# A minibinder against the loops of CheD

A loop cysteine, lying beside a methionine, was the most distinctive residue of this site on the bacterial protein CheD, a probable chemoreceptor glutamine deamidase. The binder was a helical miniprotein of 66 residues.

Target sequence: MQNIIDVNTGDVKVSCGGEVLRSLALGSCIAVVAYDPASGAGGIAHIMLPGMAPENARLSGTFYAEDAISNMLELFSEAGTDTGNLEVFLVGAANVLKRHDDTICEANINSVLKIMDEKGINVVSSFLGGTERKRVYLDTSSGSVFCSQGDDSDMITLRGPGQNADFVSYI

Starting binder sequence: MSEALKELKKNMGGSDEELVKLLKRLAKKEKDPHMKMILEAAIHFKESASFKEILERLVKHLEKMQ

In silico complex, binder last:
């Protein structure tokens, strides 16, 4: 059985050892899932908050989109990954409180997408929005990315092993 | 130390339901936009098995901002 690495809220992990990285309980948070098919390195940043940490808290700031993504890219660089090779998948941002005046999900989505655009990073697919809490898995041995939501036991494949088939993205 | 952080630390021993109610009250009266955003985001962890763990980590983060 492969090792499983949990990437919890505010954590960033990168691995190339064939582990399965997973983020469970994705409400308003966004998991930024990144995979380099050339090296087999994979990572997840589990982001809670949009923007960047205040200057006095930057070292503990991976709750924030900017800080978490920068940290993850640094870890990929240390692993020898060219950011031009990264395939990125976004999962989460569910309005689990079902509040029509809730703004945090949209703020997280907008912040992450802005950062990806500014850095020229390829967002291949996403599973964002709705009202059901999500979960995502990255199998670094194969590059498979799959997710599910709520009580649904059926998995949605965002990236298959050795396949380039398009998958449905939801907002 | 902000009033919201003081109240949150004081009440970390409460039930998840009590903590959610506290977070909603604190977010509603909070004047600092950044603190308000954090409090509102924390409410989204309602009914998560890791709710208290995440909240404890968030409190440590907020303490470093003081």

All structures and binding effects here were computed, and experiments might show something different.

## Helix 3 and the loop after it

Per the model, F45W probably left recognition of the target intact. The binder's Phe45 had rested against target Thr9, Cys29 and Met48, whereas tryptophan lay against Met48 and Leu49. Binder Met37 and Ile38 lost touch with Leu49, while binder Glu47 reached target Val96 and Arg133. Gains and losses may have cancelled, and the starting sequence remained the working design.

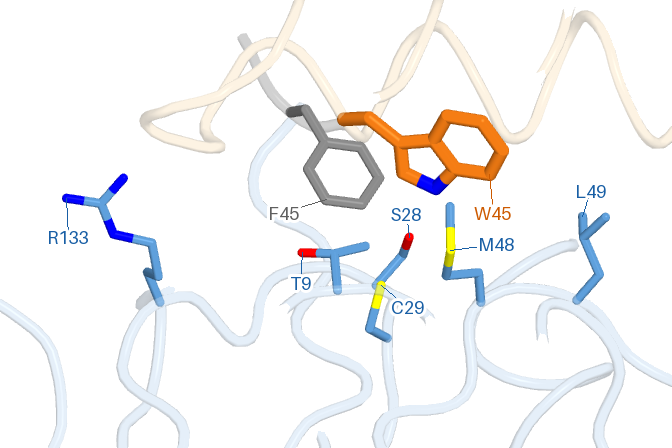
F45W near target Thr9, Cys29, Met48 and Leu49, with the old side chain gray, the new one orange and target residues blue. Each close-up shows one of several predicted models, with close polar atoms joined by dashes; some don't hold up in repeat predictions, and the text doesn't count them.

In this model, K46F appeared to leave the binder no better or worse at binding. Lys46, in the binder's loop, had touched target Leu97 and hydrogen-bonded through its backbone to target Arg133. Phenylalanine kept only the backbone bond, suggesting that this side chain contributed little. Lysine stayed.

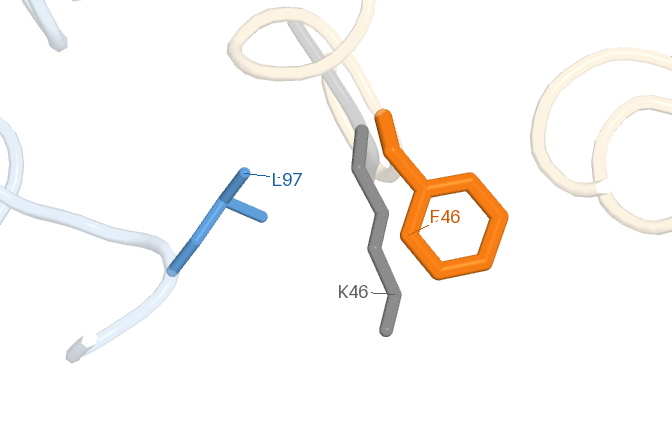
K46F beside target Leu97.

In the A41W mutant, predicted recognition was far poorer than in the working design. Ala41 on binder helix 3 had sat against target Ile104, and with tryptophan there the binder could not be placed reliably. A space suited to a methyl group probably had no room for an indole.

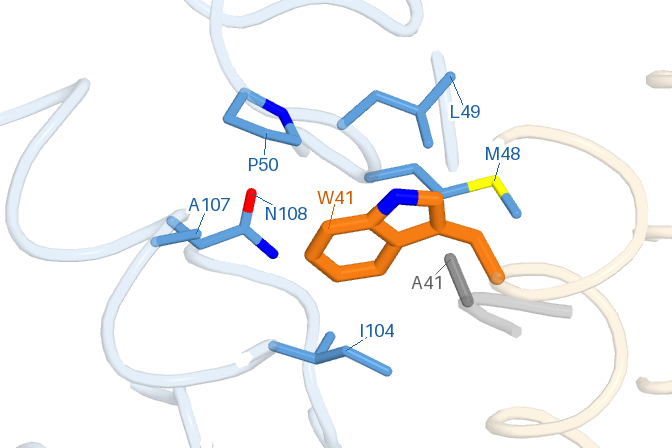
A41W among target Met48, Leu49, Pro50 and Ile104.

Binding was computed for M37S, and the substitution hurt it. The binder's Met37 had covered target Leu49 and Pro50, but the mutant's position on the target was uncertain. Short, polar serine presumably could not replace a long, flexible side chain on this nonpolar patch.

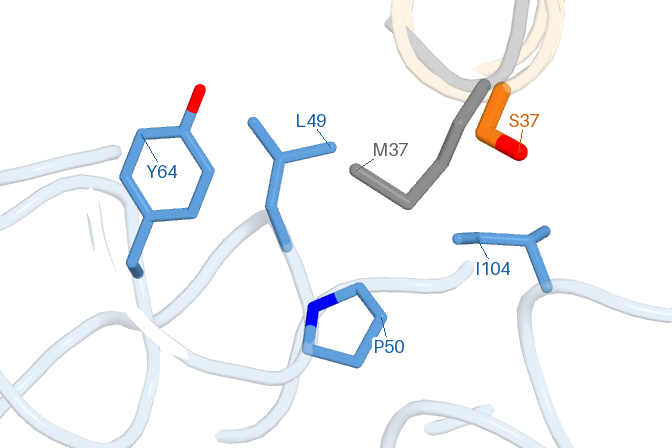
M37S, laid onto the working design's pose, near target Leu49 and Pro50.

Predicted affinity after H44I was reduced. The binder's His44 had nestled among target Ser28, Val96, Leu97 and Ile104, with a hydrogen bond to Asp102 and another from its backbone to Arg133. No trustworthy complex emerged for the mutant. Isoleucine offered nonpolar surface, but probably could not make up for the flat ring and its bond to the aspartate.

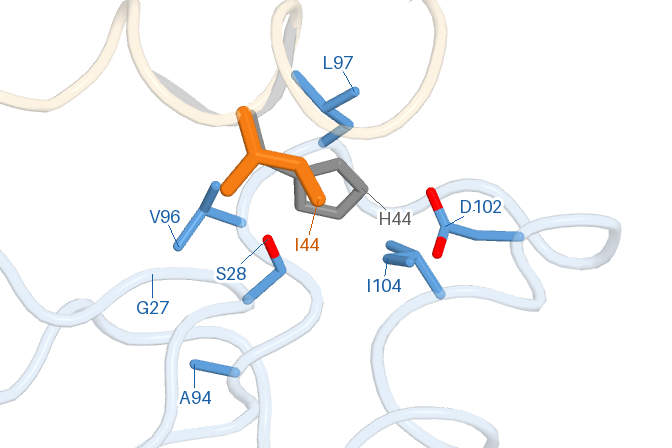
H44I, superimposed on the working design's pose, among target Ser28, Val96, Leu97, Asp102 and Ile104.

## Around target Pro54 and Tyr64

The M65R mutant was predicted to be a weaker binder than the working design. Met65, at the end of binder helix 4, had leaned on target Pro54 and made a backbone hydrogen bond to target Asn56. The mutant had no dependable bound arrangement. Arginine's charged tip may have been a poor partner for the proline ring.

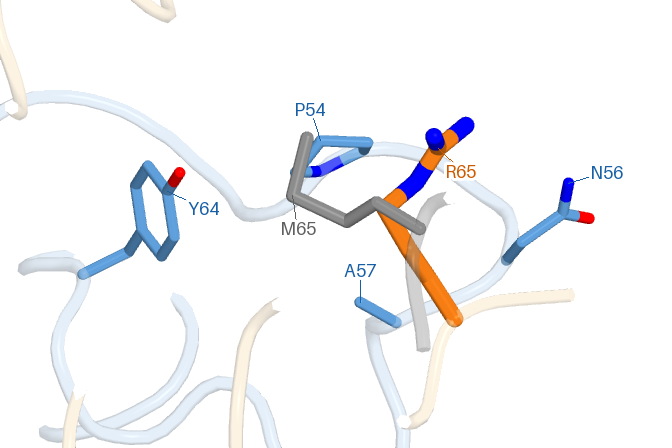
M65R near target Pro54 and Asn56.

Per the model, M65E probably impaired recognition. How this mutant sat on the target was unresolved, so the fate of the Pro54 and Asn56 contacts was unknown. With both charges disfavored, the loss of methionine's nonpolar contact seemed a likelier cause than any particular repulsion.

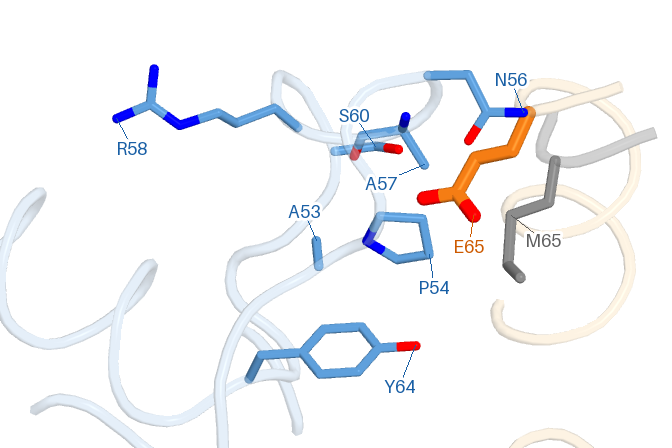
M65E, laid onto the working design's pose, near target Pro54, Asn56 and Ala57.

In this model, H34F appeared to leave the binder worse at binding. His34 on binder helix 3 had touched target Pro54 and Tyr64 and hydrogen-bonded to the tyrosine. The mutant could not be positioned with confidence. Phenylalanine kept a ring but lacked histidine's nitrogens, which suggested that the polar bond mattered.

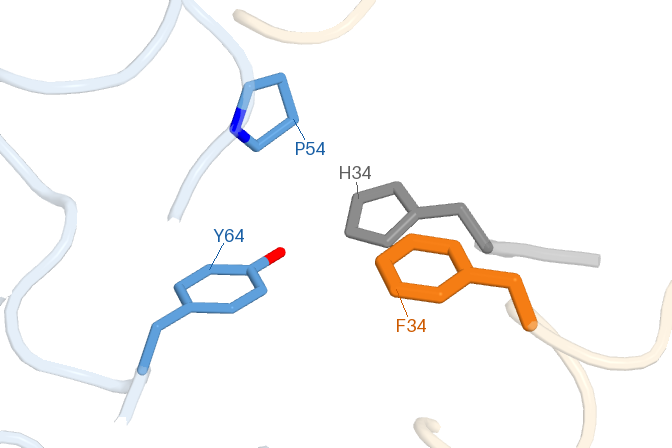
H34F beside target Pro54 and Tyr64.

In the M65Q mutant, modelled recognition was poorer than in the working design. No reliable structure showed what replaced methionine's contact with target Pro54. Because glutamine is uncharged and similar in length, polarity alone may have been enough to spoil the fit.

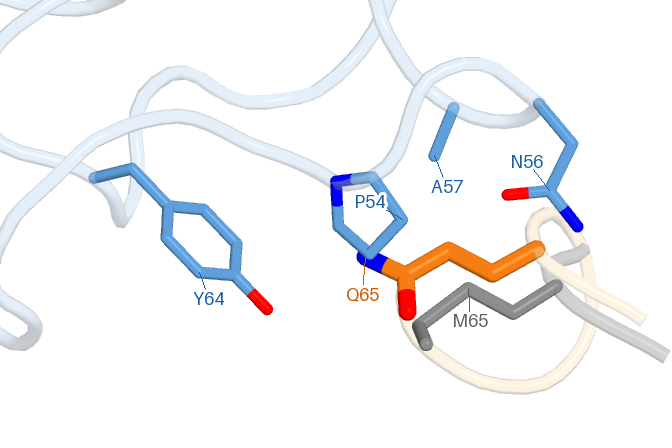
M65Q near target Pro54, Asn56 and Tyr64.

Binding was modelled for M65W, which hurt it. The bound geometry was again uncertain. Tryptophan is largely nonpolar but broad and rigid, so the surface at target Pro54 seemed to favor methionine's slim, flexible shape as well as its hydrophobicity.

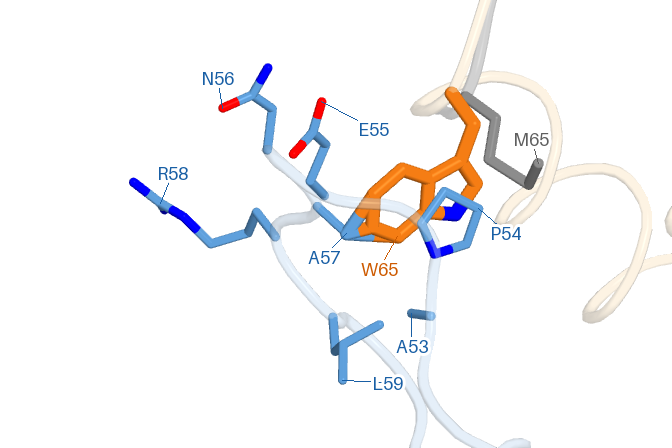
M65W beside the target loop from Ala53 to Leu59.

## The patch at target Leu49

Expected affinity after I38L was reduced. Leucine touched target Leu49, as Ile38 on binder helix 3 had done. However, binder His44 and Lys46 lost their backbone bonds to target Arg133, and binder Phe45 left target Cys29, although binder Glu47 gained a salt bridge to Arg133. Moving the side chain's branch point may have nudged the helix. The working design was still the starting sequence.

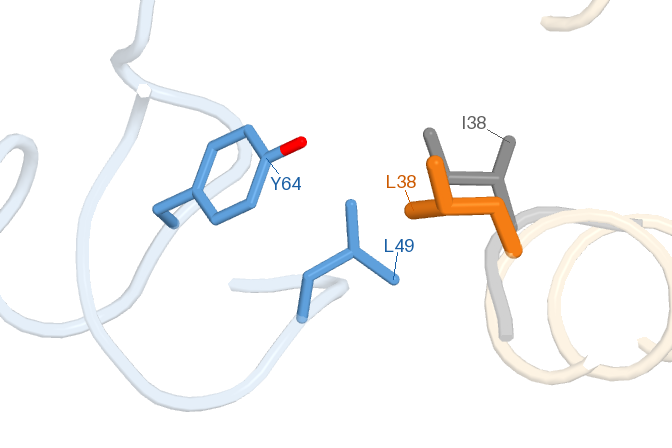
I38L beside target Leu49 and Tyr64.

## The rim at target Ala57 and Ser60

The K64A mutant was predicted to be a stronger binder than the working design. Lys64 on binder helix 4 had touched target Ser60. Alanine met target Ala57 instead, and binder His61 gained a hydrogen bond to target Tyr64. That bond had also appeared with F45W and K46F without benefit, so the small side chain's fit against the loop seemed the better explanation. K64A was carried forward.

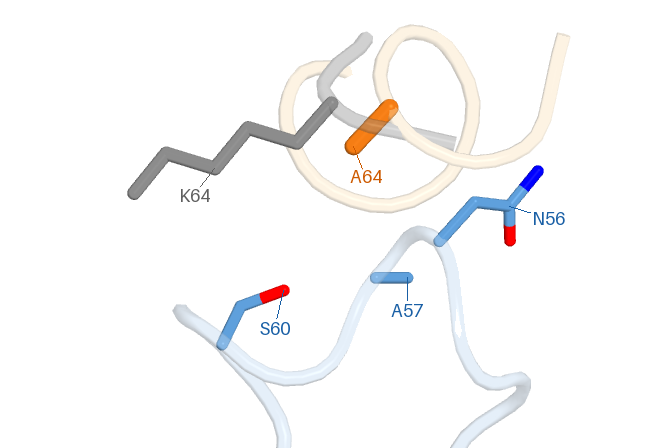
K64A near target Asn56, Ala57 and Ser60.

## Around target Thr9 and along helix 4

Per the model, F45L probably enhanced recognition. Leucine kept phenylalanine's contacts with target Thr9 and Met48 but gave up Cys29. Binder Ala41 now reached Met48, binder Glu47 formed a salt bridge with target Arg133, and binder Arg57 bonded to the backbone of target Gly10. Binder Lys46 lost its contacts with target Leu97 and Arg133. Extra bulk at position 45 had earlier brought no gain, and a smaller side chain may have let its neighbors settle closer. F45L joined K64A in the working design.

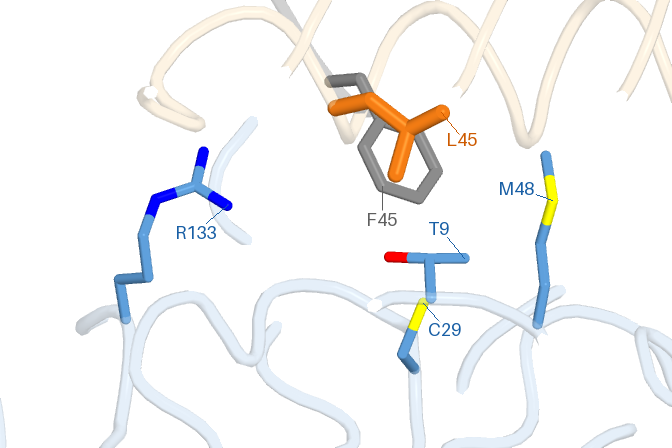
F45L among target Thr9, Cys29, Met48 and Arg133.

In this model, I54Y appeared to leave the binder far worse at binding. Ile54 on binder helix 4 had rested on target Thr9, and tyrosine touched both Thr9 and Asn8. Yet the new links to target Arg133 and Gly10 disappeared, as did the contact between binder Met37 and target Leu49. The larger ring may have wedged the surfaces apart, and isoleucine stayed.

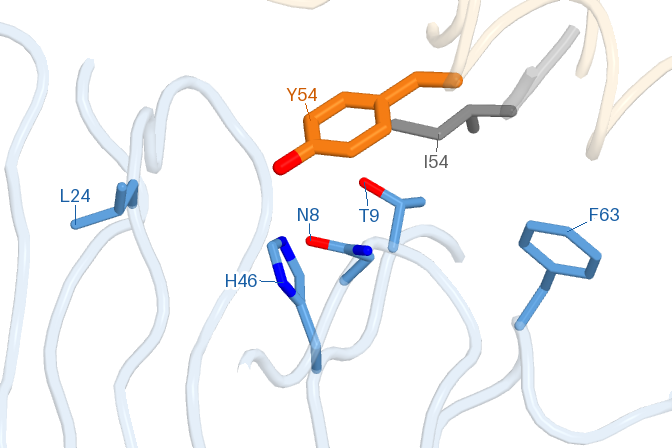
I54Y near target Asn8 and Thr9.

In the R57K mutant, predicted recognition was about equal to that of the working design. Lysine preserved binder Arg57's salt bridge to target Asp11 and its contact with Phe63. The hydrogen bonds to the target backbone at Thr9 and Gly10 were lost, and binder Ala64 parted from target Ala57. A positive charge on a long stalk appeared sufficient, but arginine was retained.

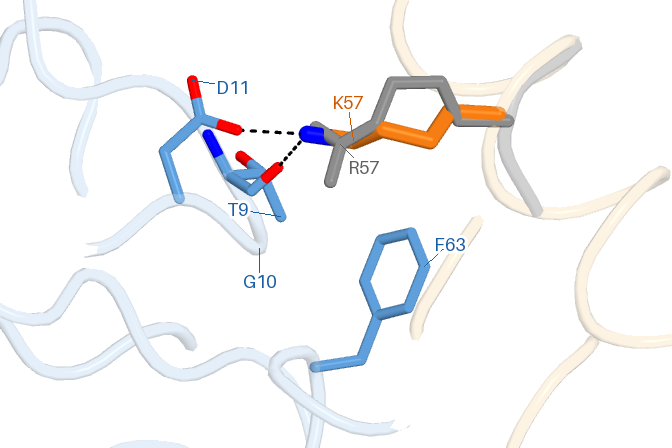
R57K beside target Thr9, Gly10, Asp11 and Phe63.

Binding was computed for L62I, and the substitution helped it. Neither leucine nor isoleucine at this helix 4 position made lasting contact with the target, although binder Lys46 regained its backbone bond to target Arg133. The contacts did not clearly explain the gain, which may have come from packing within the binder. L62I was kept.

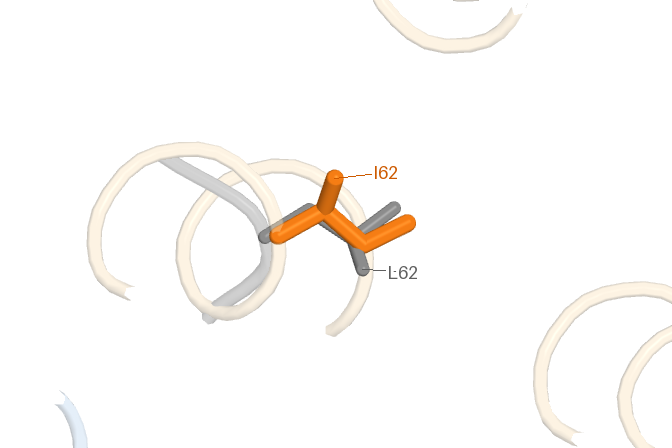
L62I, with no target residue close enough to be drawn.

## The interface as a whole

The best design combined F45L, L62I and K64A. It was predicted to bind far better than the starting sequence, and its interface was modelled with confidence.

Final binder sequence: MSEALKELKKNMGGSDEELVKLLKRLAKKEKDPHMKMILEAAIHLKESASFKEILERLVKHIEAMQ

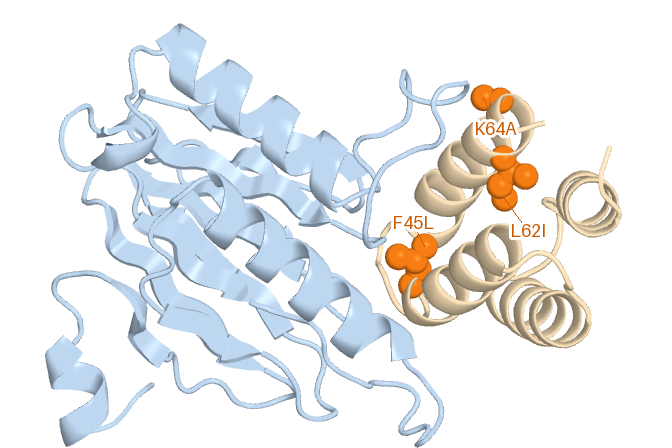
The final complex, with the target pale blue, the binder pale orange and the side chains changed by F45L, L62I and K64A as orange spheres.

On binder helix 3, the predictions favored nonpolar side chains closely fitted to target Met48, Leu49, Pro50 and Ile104: methionine at 37, isoleucine at 38, a small alanine at 41, and leucine over an aromatic ring at 45. Binder His34 and His44 added rings able to hydrogen-bond to target Tyr64 and Asp102, respectively.

On binder helix 4, they favored a compact isoleucine at 54, a positive charge at 57 facing target Asp11, isoleucine at 62, alanine at 64, and methionine at 65 against target Pro54. Binder Ile43, Leu58 and His61 also lined the interface but were never varied. The changes to avoid, by these predictions, were large aromatics at 41 or 54, serine at 37, leucine at 38, nonpolar replacements for His34 or His44, and charged, polar or bulky residues at 65.